# Reading a minibinder's interface with ribosomal RNA small subunit methyltransferase D

The binder covers an exposed strand edge, the helices beside it and a proline-containing loop on its target, ribosomal RNA small subunit methyltransferase D from Chromatiales. All structures and binding outcomes here are computed, not measured.

Target sequence: MPSTPKGRSPARGEQVRIIGGEWRSRRLRFPPARDLRPTPDRVRETLFNWLGQDLAGWRVLDLFAGSGVLGIEALSRGAAWVGFVERSARVARSLEENLARLDAPAERFTIWAMNARHWWSSPPQRFEGPIDLVFLDPPFRQPELLQEALDALAEAPWLAEDARVFVEGGAPESLRLPERFVVSRETRAGESRSLLLDRAG

Starting binder, 84 residues: NILIIIVEILIAEVERRMREVMERKIRKNAERVRREARRGGGSARARRRSGLIEFSEEELRFFERASKLLKALMRLRSRLKALL

Structure prediction before any mutation:
């Protein structure tokens, strides 16, 4: 390894494995990039233990998809459909290539190569039902962007009444939860705070 | 009161226009896939590409400008409501 602390960035050809479901143990490839960090295995294991092994019928939105590992894991566990939003066209194409290698049916996903702010301000009118689960993993721990996303979700008419929202690793202590959300699960690793939110009332 | 109502109308119009652009793009992508299927017999690659929606530079600039305007209007709405 070079003299700098290299454990934070994946080597060329870095692969992330799918933990459970139909594609368990299959590996995803993602391009090397400074701002592209896949969700760690431990965090994914914890999240999907909280959600359960079978997401059949669920409609999922991965608002800051990156490598797409969270959304792909959900597909592997039976999610009916996953929407991926990824601002980088290059990363979005890599995500599509991974889904193609998994032989994922095209009707089970959509990838929008656009900024998440733009997406939630202009969501598709009819995407075959409300969203049951949202992943919020904005890059570089951007608390303002995270807060904006939560505020938008609280008012979103397309979010199911029993929807859940996962905030990965960037939830600051000062995060203001809209009244419509409550914390149902929490885990911490150092300064990293991840939350699973449920709709209140 | 009337200023808040005006701001709400402007917000709704910006959101409506953004949604119209999104929906038009989704429809054009679906038509592209159908056209390619008629010409090429529905290749697996064409079907996979129907799941990826890419935007032109002009469309991305529109979303960027509209999003900035929307943010400014929402801030204005908050300040007006705080004055009660």
């Amino acid at each position: 390894m070079p003299s700098t602390p290299k454990g934070r960035s994946p080597a060329r050809g870095e692969q992330v494995r799918i933990i459970g479901g139909e594609w368990r143990s299959r590996r995803l490839r993602f391009p090397p990039a400074r701002d592209l960090r896949p969700t760690p295995d431990r965090v994914r294991e914890t999240l999907f233990n909280w959600l359960g092994q079978d997401l059949a019928g669920w409609r999922v939105l991965d608002l800051f998809a990156g490598s797409g590992v969270l959304g792909i894991e959900a597909l592997s566990r039976g999610a009916a459909w996953v929407g991926f939003v990824e601002r980088s066209a290059r990363v979005a194409r890599s995500l599509e290539e991974n889904l193609a290698r998994l032989d994922a049916p095209a009707e089970r996903f959509t990838i929008w190569a656009m900024n998440a702010r733009h997406w939630w301000s202009s969501p598709p009118q009819r995407f075959e039902g409300p969203i049951d689960l949202v992943f919020l993993d904005p890059p570089f721990r951007q608390p303002e962007l995270l807060q904006e996303a939560l505020d938008a979700l609280a008012e979103a008419p397309w979010l199911a009444e029993d929807a859940r929202v996962f905030v990965e690793g960037g939830a600051p202590e000062s995060l203001r939860l809209p009244e419509r959300f409550v914390v149902s699960r929490e885990t911490r690793a150092g300064e990293s705070r991840s939350l699973l939110l449920d709709r209140a009332g | 009161n009337i200023l808040i109502i005006i701001v709400e109308i402007l917000i709704a119009e910006v959101e409506r226009r953004m949604r119209e652009v999104m929906e038009r793009k989704i429809r054009k992508n679906a038509e592209r896939v159908r056209r390619e299927a008629r010409r090429g017999g529905g290749s697996a690659r064409a079907r996979r590409r129907s799941g990826l929606i890419e935007f032109s530079e002009e469309e991305l600039r529109f979303f960027e400008r509209a999003s900035k305007l929307l943010k400014a209007l929402m801030r204005l709405r908050s300040r007006l409501k705080a004055l009660l």

Each design is made from, and compared with, the best so far, called the reference. Every edit is to the binder. Residues named here with numbers up to 84 are the binder's, and higher numbers are the target's.

## The strand edge and its flanks

The first design combines R48E and L52E. Binder Arg48 rests on target Ala100, while Leu52, in the binder's loop, nestles among Ala92, Arg93, Glu96 and Ile111. Judged against the reference, the predicted hold is far looser. No reliable complex emerges, plausibly because a carboxylate suits neither a hydrophobic patch nor the neighbouring Glu96.

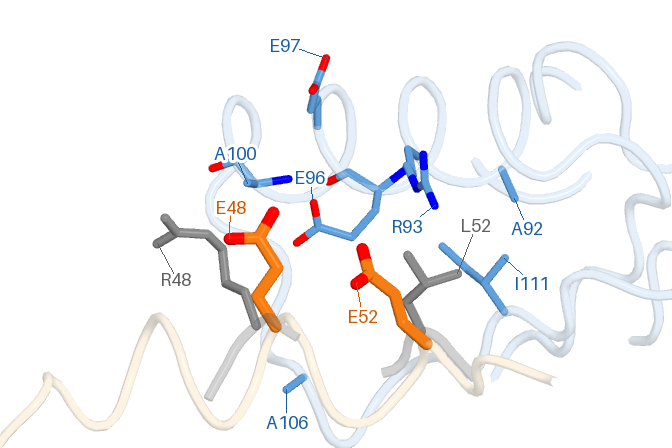
L52E and R48E overlaid on the reference pose near target Arg93, Glu96, Ala100 and Ile111, with old side chains gray, new ones orange and target residues blue. Throughout, dashed lines are the polar contacts of just the one model drawn; the text follows the consensus of the predictions, so the two can differ.

Next come E15K and F55Y. Glu15, in the binder's first helix, grazes target Ser121, and loop residue Phe55 lies against Trp112 and Met114. Adding these edits should leave binding about the same. Lys15 makes a backbone hydrogen bond to Ser122, while Tyr55 keeps only Met114, so gains and losses may cancel.

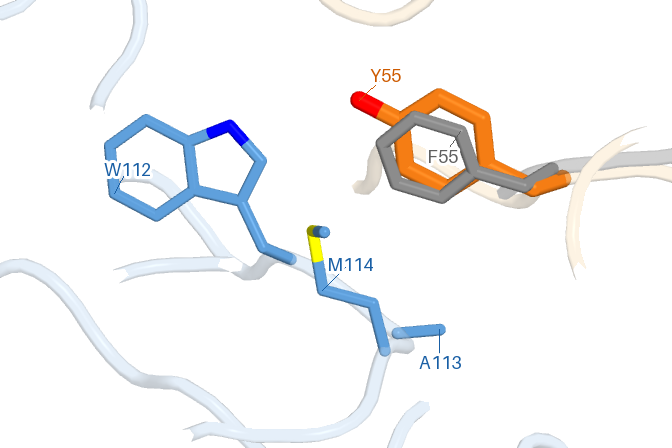
F55Y beside target Trp112, Ala113 and Met114.

R19W and F63N replace an arginine that skims target Ser122 and Pro123 and a third-helix phenylalanine covering Met114 and His118. Predicted affinity falls steeply, and the binder's placement becomes uncertain. Tryptophan may crowd the target loop, or polar asparagine may leave Met114 uncovered.

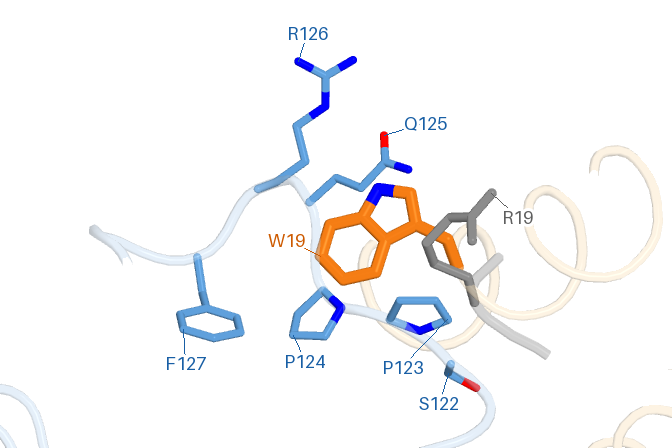
R19W along the target loop from Ser122 to Phe127.

R48H and L52T change the binder's contacts with target Ala100 and the patch around Ile111. Checked in silico, this looks like a large downgrade, with no dependable pose. Short, polar threonine may fail to fill leucine's space, though losing arginine could also matter.

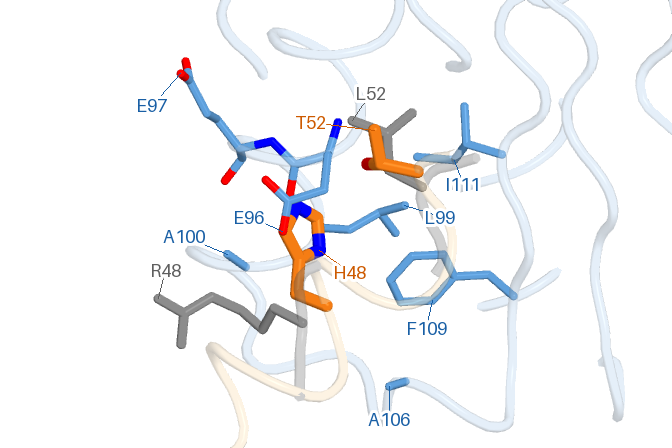
L52T and R48H on the reference pose, near target Glu96, Ala100 and Ile111.

R48G removes the side chain touching target Ala100, and F55W enlarges the ring against Trp112 and Met114. The modelled grip is much looser. No convincing pose remains; glycine may destabilize the second helix, or tryptophan may be too bulky.

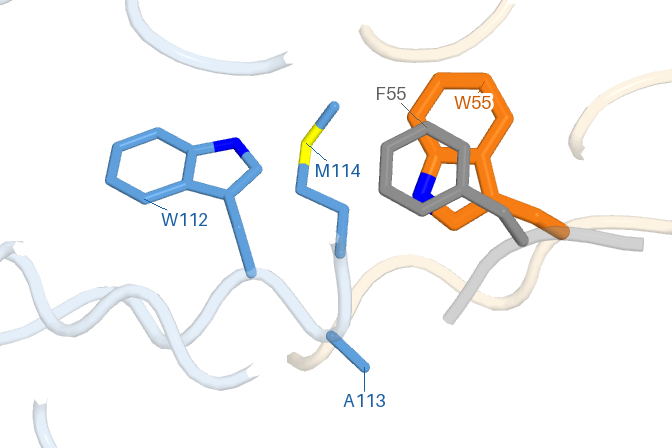
F55W on the reference pose, beside target Trp112 and Met114.

E23H accompanies G51Y. Binder Glu23 touches target Pro124 and Gln125, hydrogen-bonding to the latter's backbone, while Gly51 pairs backbone to backbone with Ile111. These edits should make binding weaker. Tyr51 keeps the pairing and adds contact with Ala106 and Phe109, but His23 loses steady contact, making it the likelier cause.

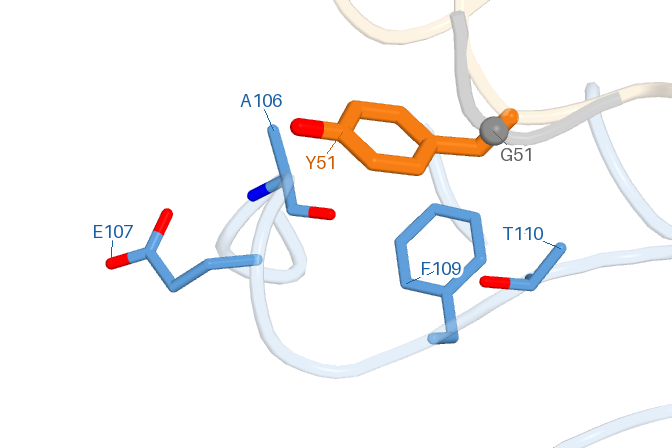
G51Y near target Ala106 and Phe109.

Consider F55V and E64N, which replace the ring on target Trp112 and Met114 and a glutamate hydrogen-bonded to His118. Computed affinity is greatly lowered, and no clear binding mode appears. Both shorter side chains may fail to reach their partners.

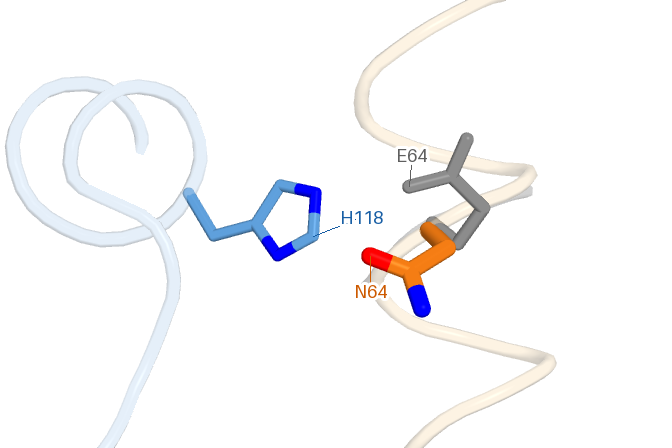
E64N on the reference pose, facing target His118.

I53Y comes with S67A. Binder Ile53 touches target Thr110 and Trp112 and forms backbone hydrogen bonds with Ile111 and Ala113; Ser67 brushes Arg117 and His118. In silico, this is a major downgrade, without a trustworthy pose. Replacing strand-friendly, beta-branched isoleucine with a large ring may disturb the backbone pairing.

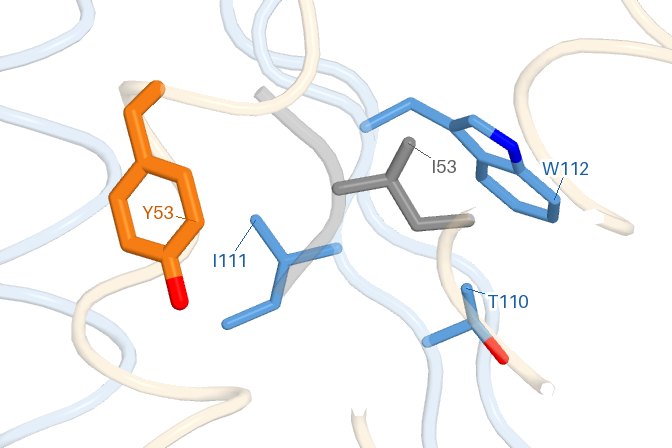
I53Y on the reference pose, over target Thr110, Ile111 and Trp112.

E15Y and S50Y alter residues that only graze target Ser121 and Ala106, respectively. The predicted hold is neither firmer nor looser. Tyr15 settles against Ser121 and Tyr50 still hardly meets Ala106, suggesting that these rim positions bury little extra surface.

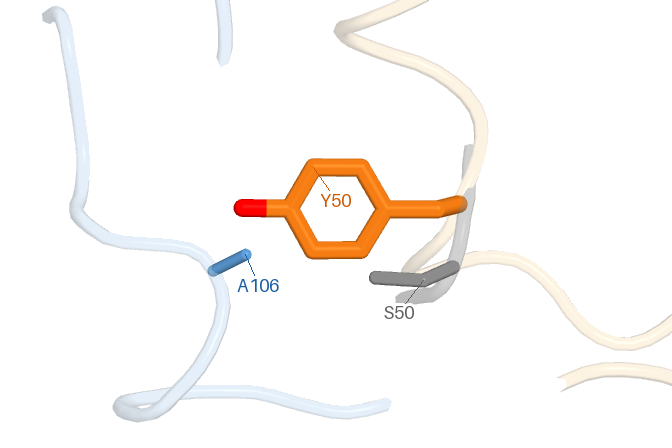
S50Y near target Ala106.

L52N and E64H replace the leucine beside target Ala92 and Ile111 and the glutamate bonded to His118. Together they should make binding far weaker. The complex cannot be placed with confidence. Each polar replacement of Leu52 gives this result, suggesting a need for hydrophobic packing, although none is tested alone.

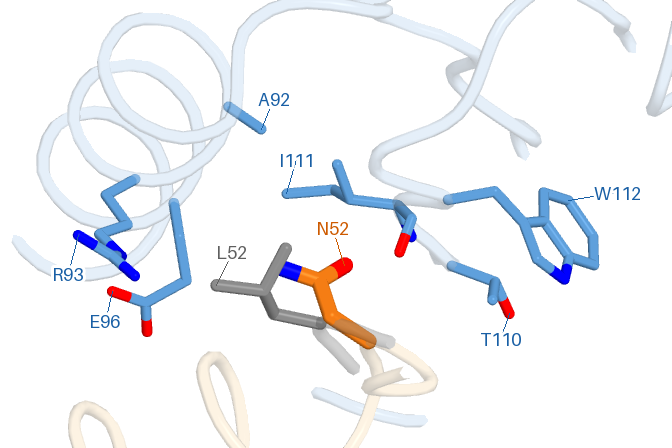
L52N on the reference pose, among target Ala92, Arg93, Glu96 and Ile111.

## Around target Trp112 and His118

Consider I26M and S67V. Binder Ile26 leans on target Pro124, and Ser67 lightly touches Arg117 and His118. Predicted affinity is raised, and this design becomes the reference. Met26 reaches Trp112, and Val67 sits against His118. Flexible methionine and nonpolar valine probably cover these rings better, but their contributions cannot be separated.

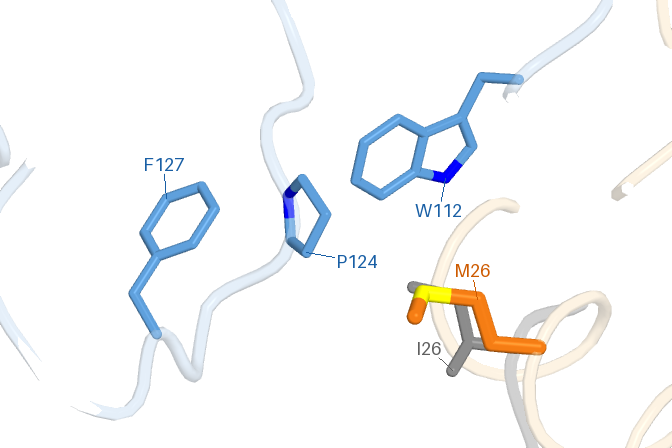
I26M beside target Trp112, Pro124 and Phe127.

G51M, F55A, F63L and E64H arrive together. Gly51 pairs with target Ile111, the two phenylalanines span Trp112, Met114 and His118, and Glu64 bonds to and rests on His118. Checked computationally, this looks like a severe downgrade. No credible pose survives, perhaps because too much packing disappears at once.

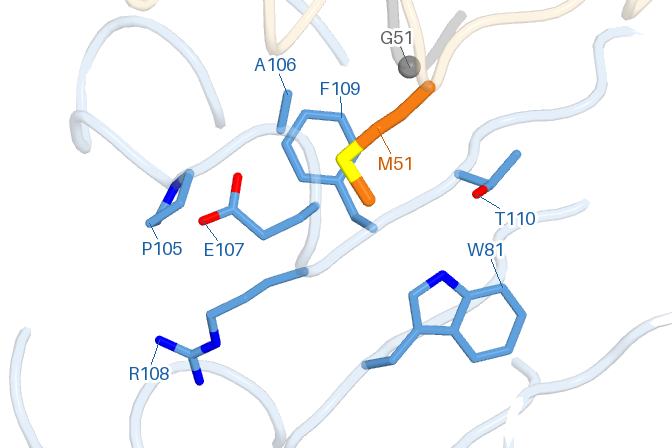
G51M on the reference pose, near target Ala106, Phe109 and Thr110.

K28E is paired with F63L. Lys28 has no lasting target contact, while Phe63 covers Met114 and His118. Against the reference, the predicted hold is firmer, and both edits are kept. Leu63 retains only His118, Glu28 stays off the interface, Val33 gains contact with Ala106, and Arg48 leaves Ala100. These contacts do not readily explain the gain.

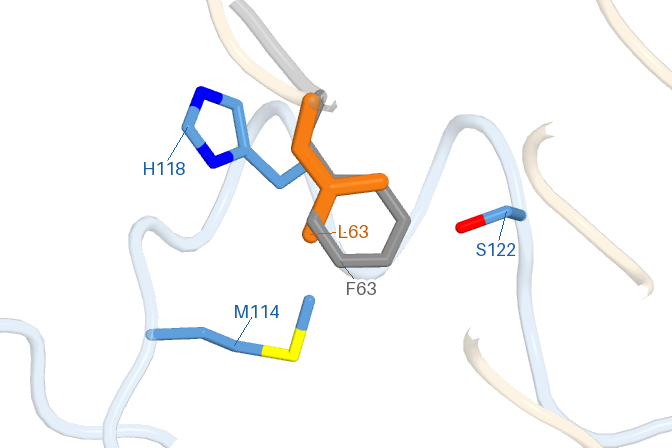
F63L beside target Met114, His118 and Ser122.

## The target's loops and the binder's first two helices

The next edits are R24A, A30E, A44D and G51K. Arg24 and Ala30 lack steady target contacts, Ala44 skims Ala100, and Gly51 pairs with Ile111. Adding all four should make binding tighter, and they are carried forward. Glu30 forms a salt bridge with target Arg126. Lys51 preserves the backbone bond and lays its long side chain on Ala106 and Phe109, while Ala24 and Asp44 make no steady contact. The salt bridge is a plausible contributor; the packing is less persuasive, since Tyr51 makes similar contacts in a design predicted to be weaker.

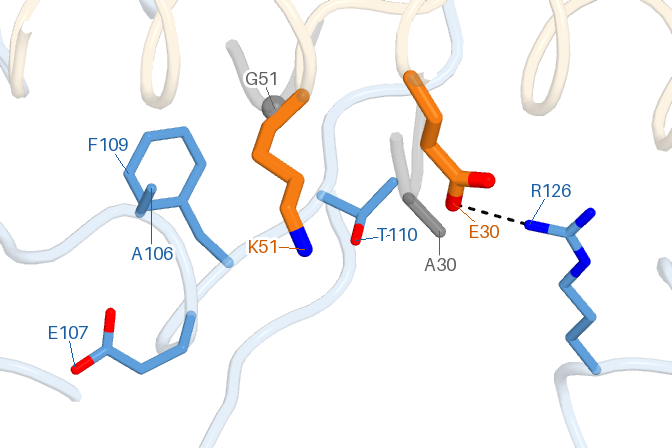
G51K and A30E with target Ala106, Phe109 and Arg126.

Consider M18I and M22P. Binder Met18 touches target Ser122, and Met22 reaches Trp112, Met114, Trp119 and Pro124. Computed affinity rises, making this the reference. Ile18 keeps Ser122 and Pro22 keeps only Pro124, but Arg27 now meets Arg126, Phe55 meets Ala113, and Lys51 hydrogen-bonds to the Ala106 backbone. Proline usually strains a helix, yet here a slight reshaping may seat other residues better.

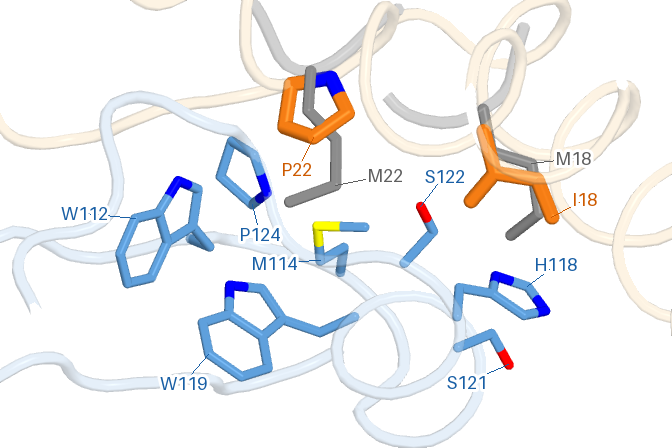
M22P and M18I near target Trp112, Met114, Ser122 and Pro124.

I5E and K25R change first-helix residues with no persistent target contact. In silico, this looks like a wash, so the reference stands. Neither new side chain engages the target, which probably explains the result, although Glu23 and Arg27 lose contacts with Arg126 and Val67 gains one with Ser121.

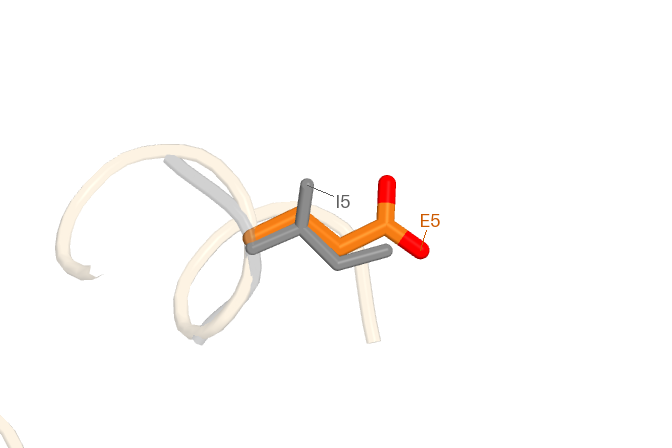
I5E, with no target residue close enough to draw.

P22W, E30H, R48H and L60I span all three binder helices. Pro22 touches target Pro124, and Glu30 pairs with Arg126. Arg48 now lies on Ala100, Ala106 and Phe109, forms a salt bridge with Asp103 and bonds to the Ala104 backbone. Leu60 grazes Ala113, Met114 and His118. The predicted hold is far looser. Trp22 adds Trp112 and Met114, His48 keeps its packing and bonds to Glu96, and Ile60 remains marginal. However, His30 disengages and the salt bridges from positions 30 and 48 vanish, which may outweigh the added packing.

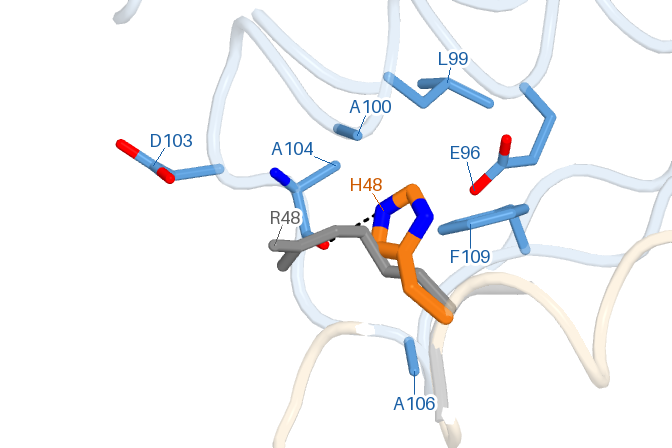
R48H among target Glu96, Ala100, Asp103 and Phe109.

## The whole interface

The best design is the reference established by M18I and M22P, which also carries R24A, I26M, K28E, A30E, A44D, G51K, F63L and S67V. It is predicted to bind far better than the start.

Final binder: NILIIIVEILIAEVERRIREVPEAKMRENEERVRREARRGGGSDRARRRSKLIEFSEEELRFLERAVKLLKALMRLRSRLKALL

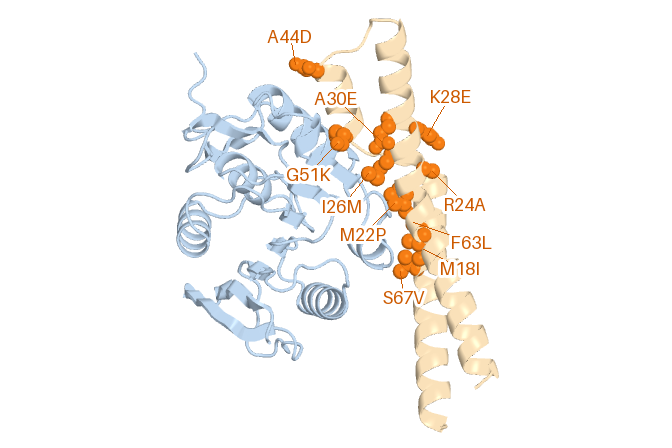
The final complex, with the target pale blue, the binder pale orange and side chains that differ from the start as orange spheres.

Because edits always come in groups, lessons about single positions are inferences. The predictions favor a binder whose backbone at positions 51 and 53 pairs with target Ile111 and Ala113, supported by hydrophobic Leu52, beta-branched Ile53 and a phenylalanine-sized ring at 55. They favor flexible, nonpolar Met26 on target Trp112, compact Pro22 on Pro124 with Ile18 nearby, and aliphatic residues at 63 and 67 around His118, alongside hydrogen-bonding Glu64. At the margins they favor complementary charges, with Glu23 and Glu30 facing target Arg126 and Arg48 facing Asp103, and they accommodate lysine at 51.

The predictions argue against polar residues at 52, a large ring at 53, much smaller or larger side chains at 55, and giving up those charged partners. Extra aromatic bulk at rim positions 15 and 50 brings no expected benefit.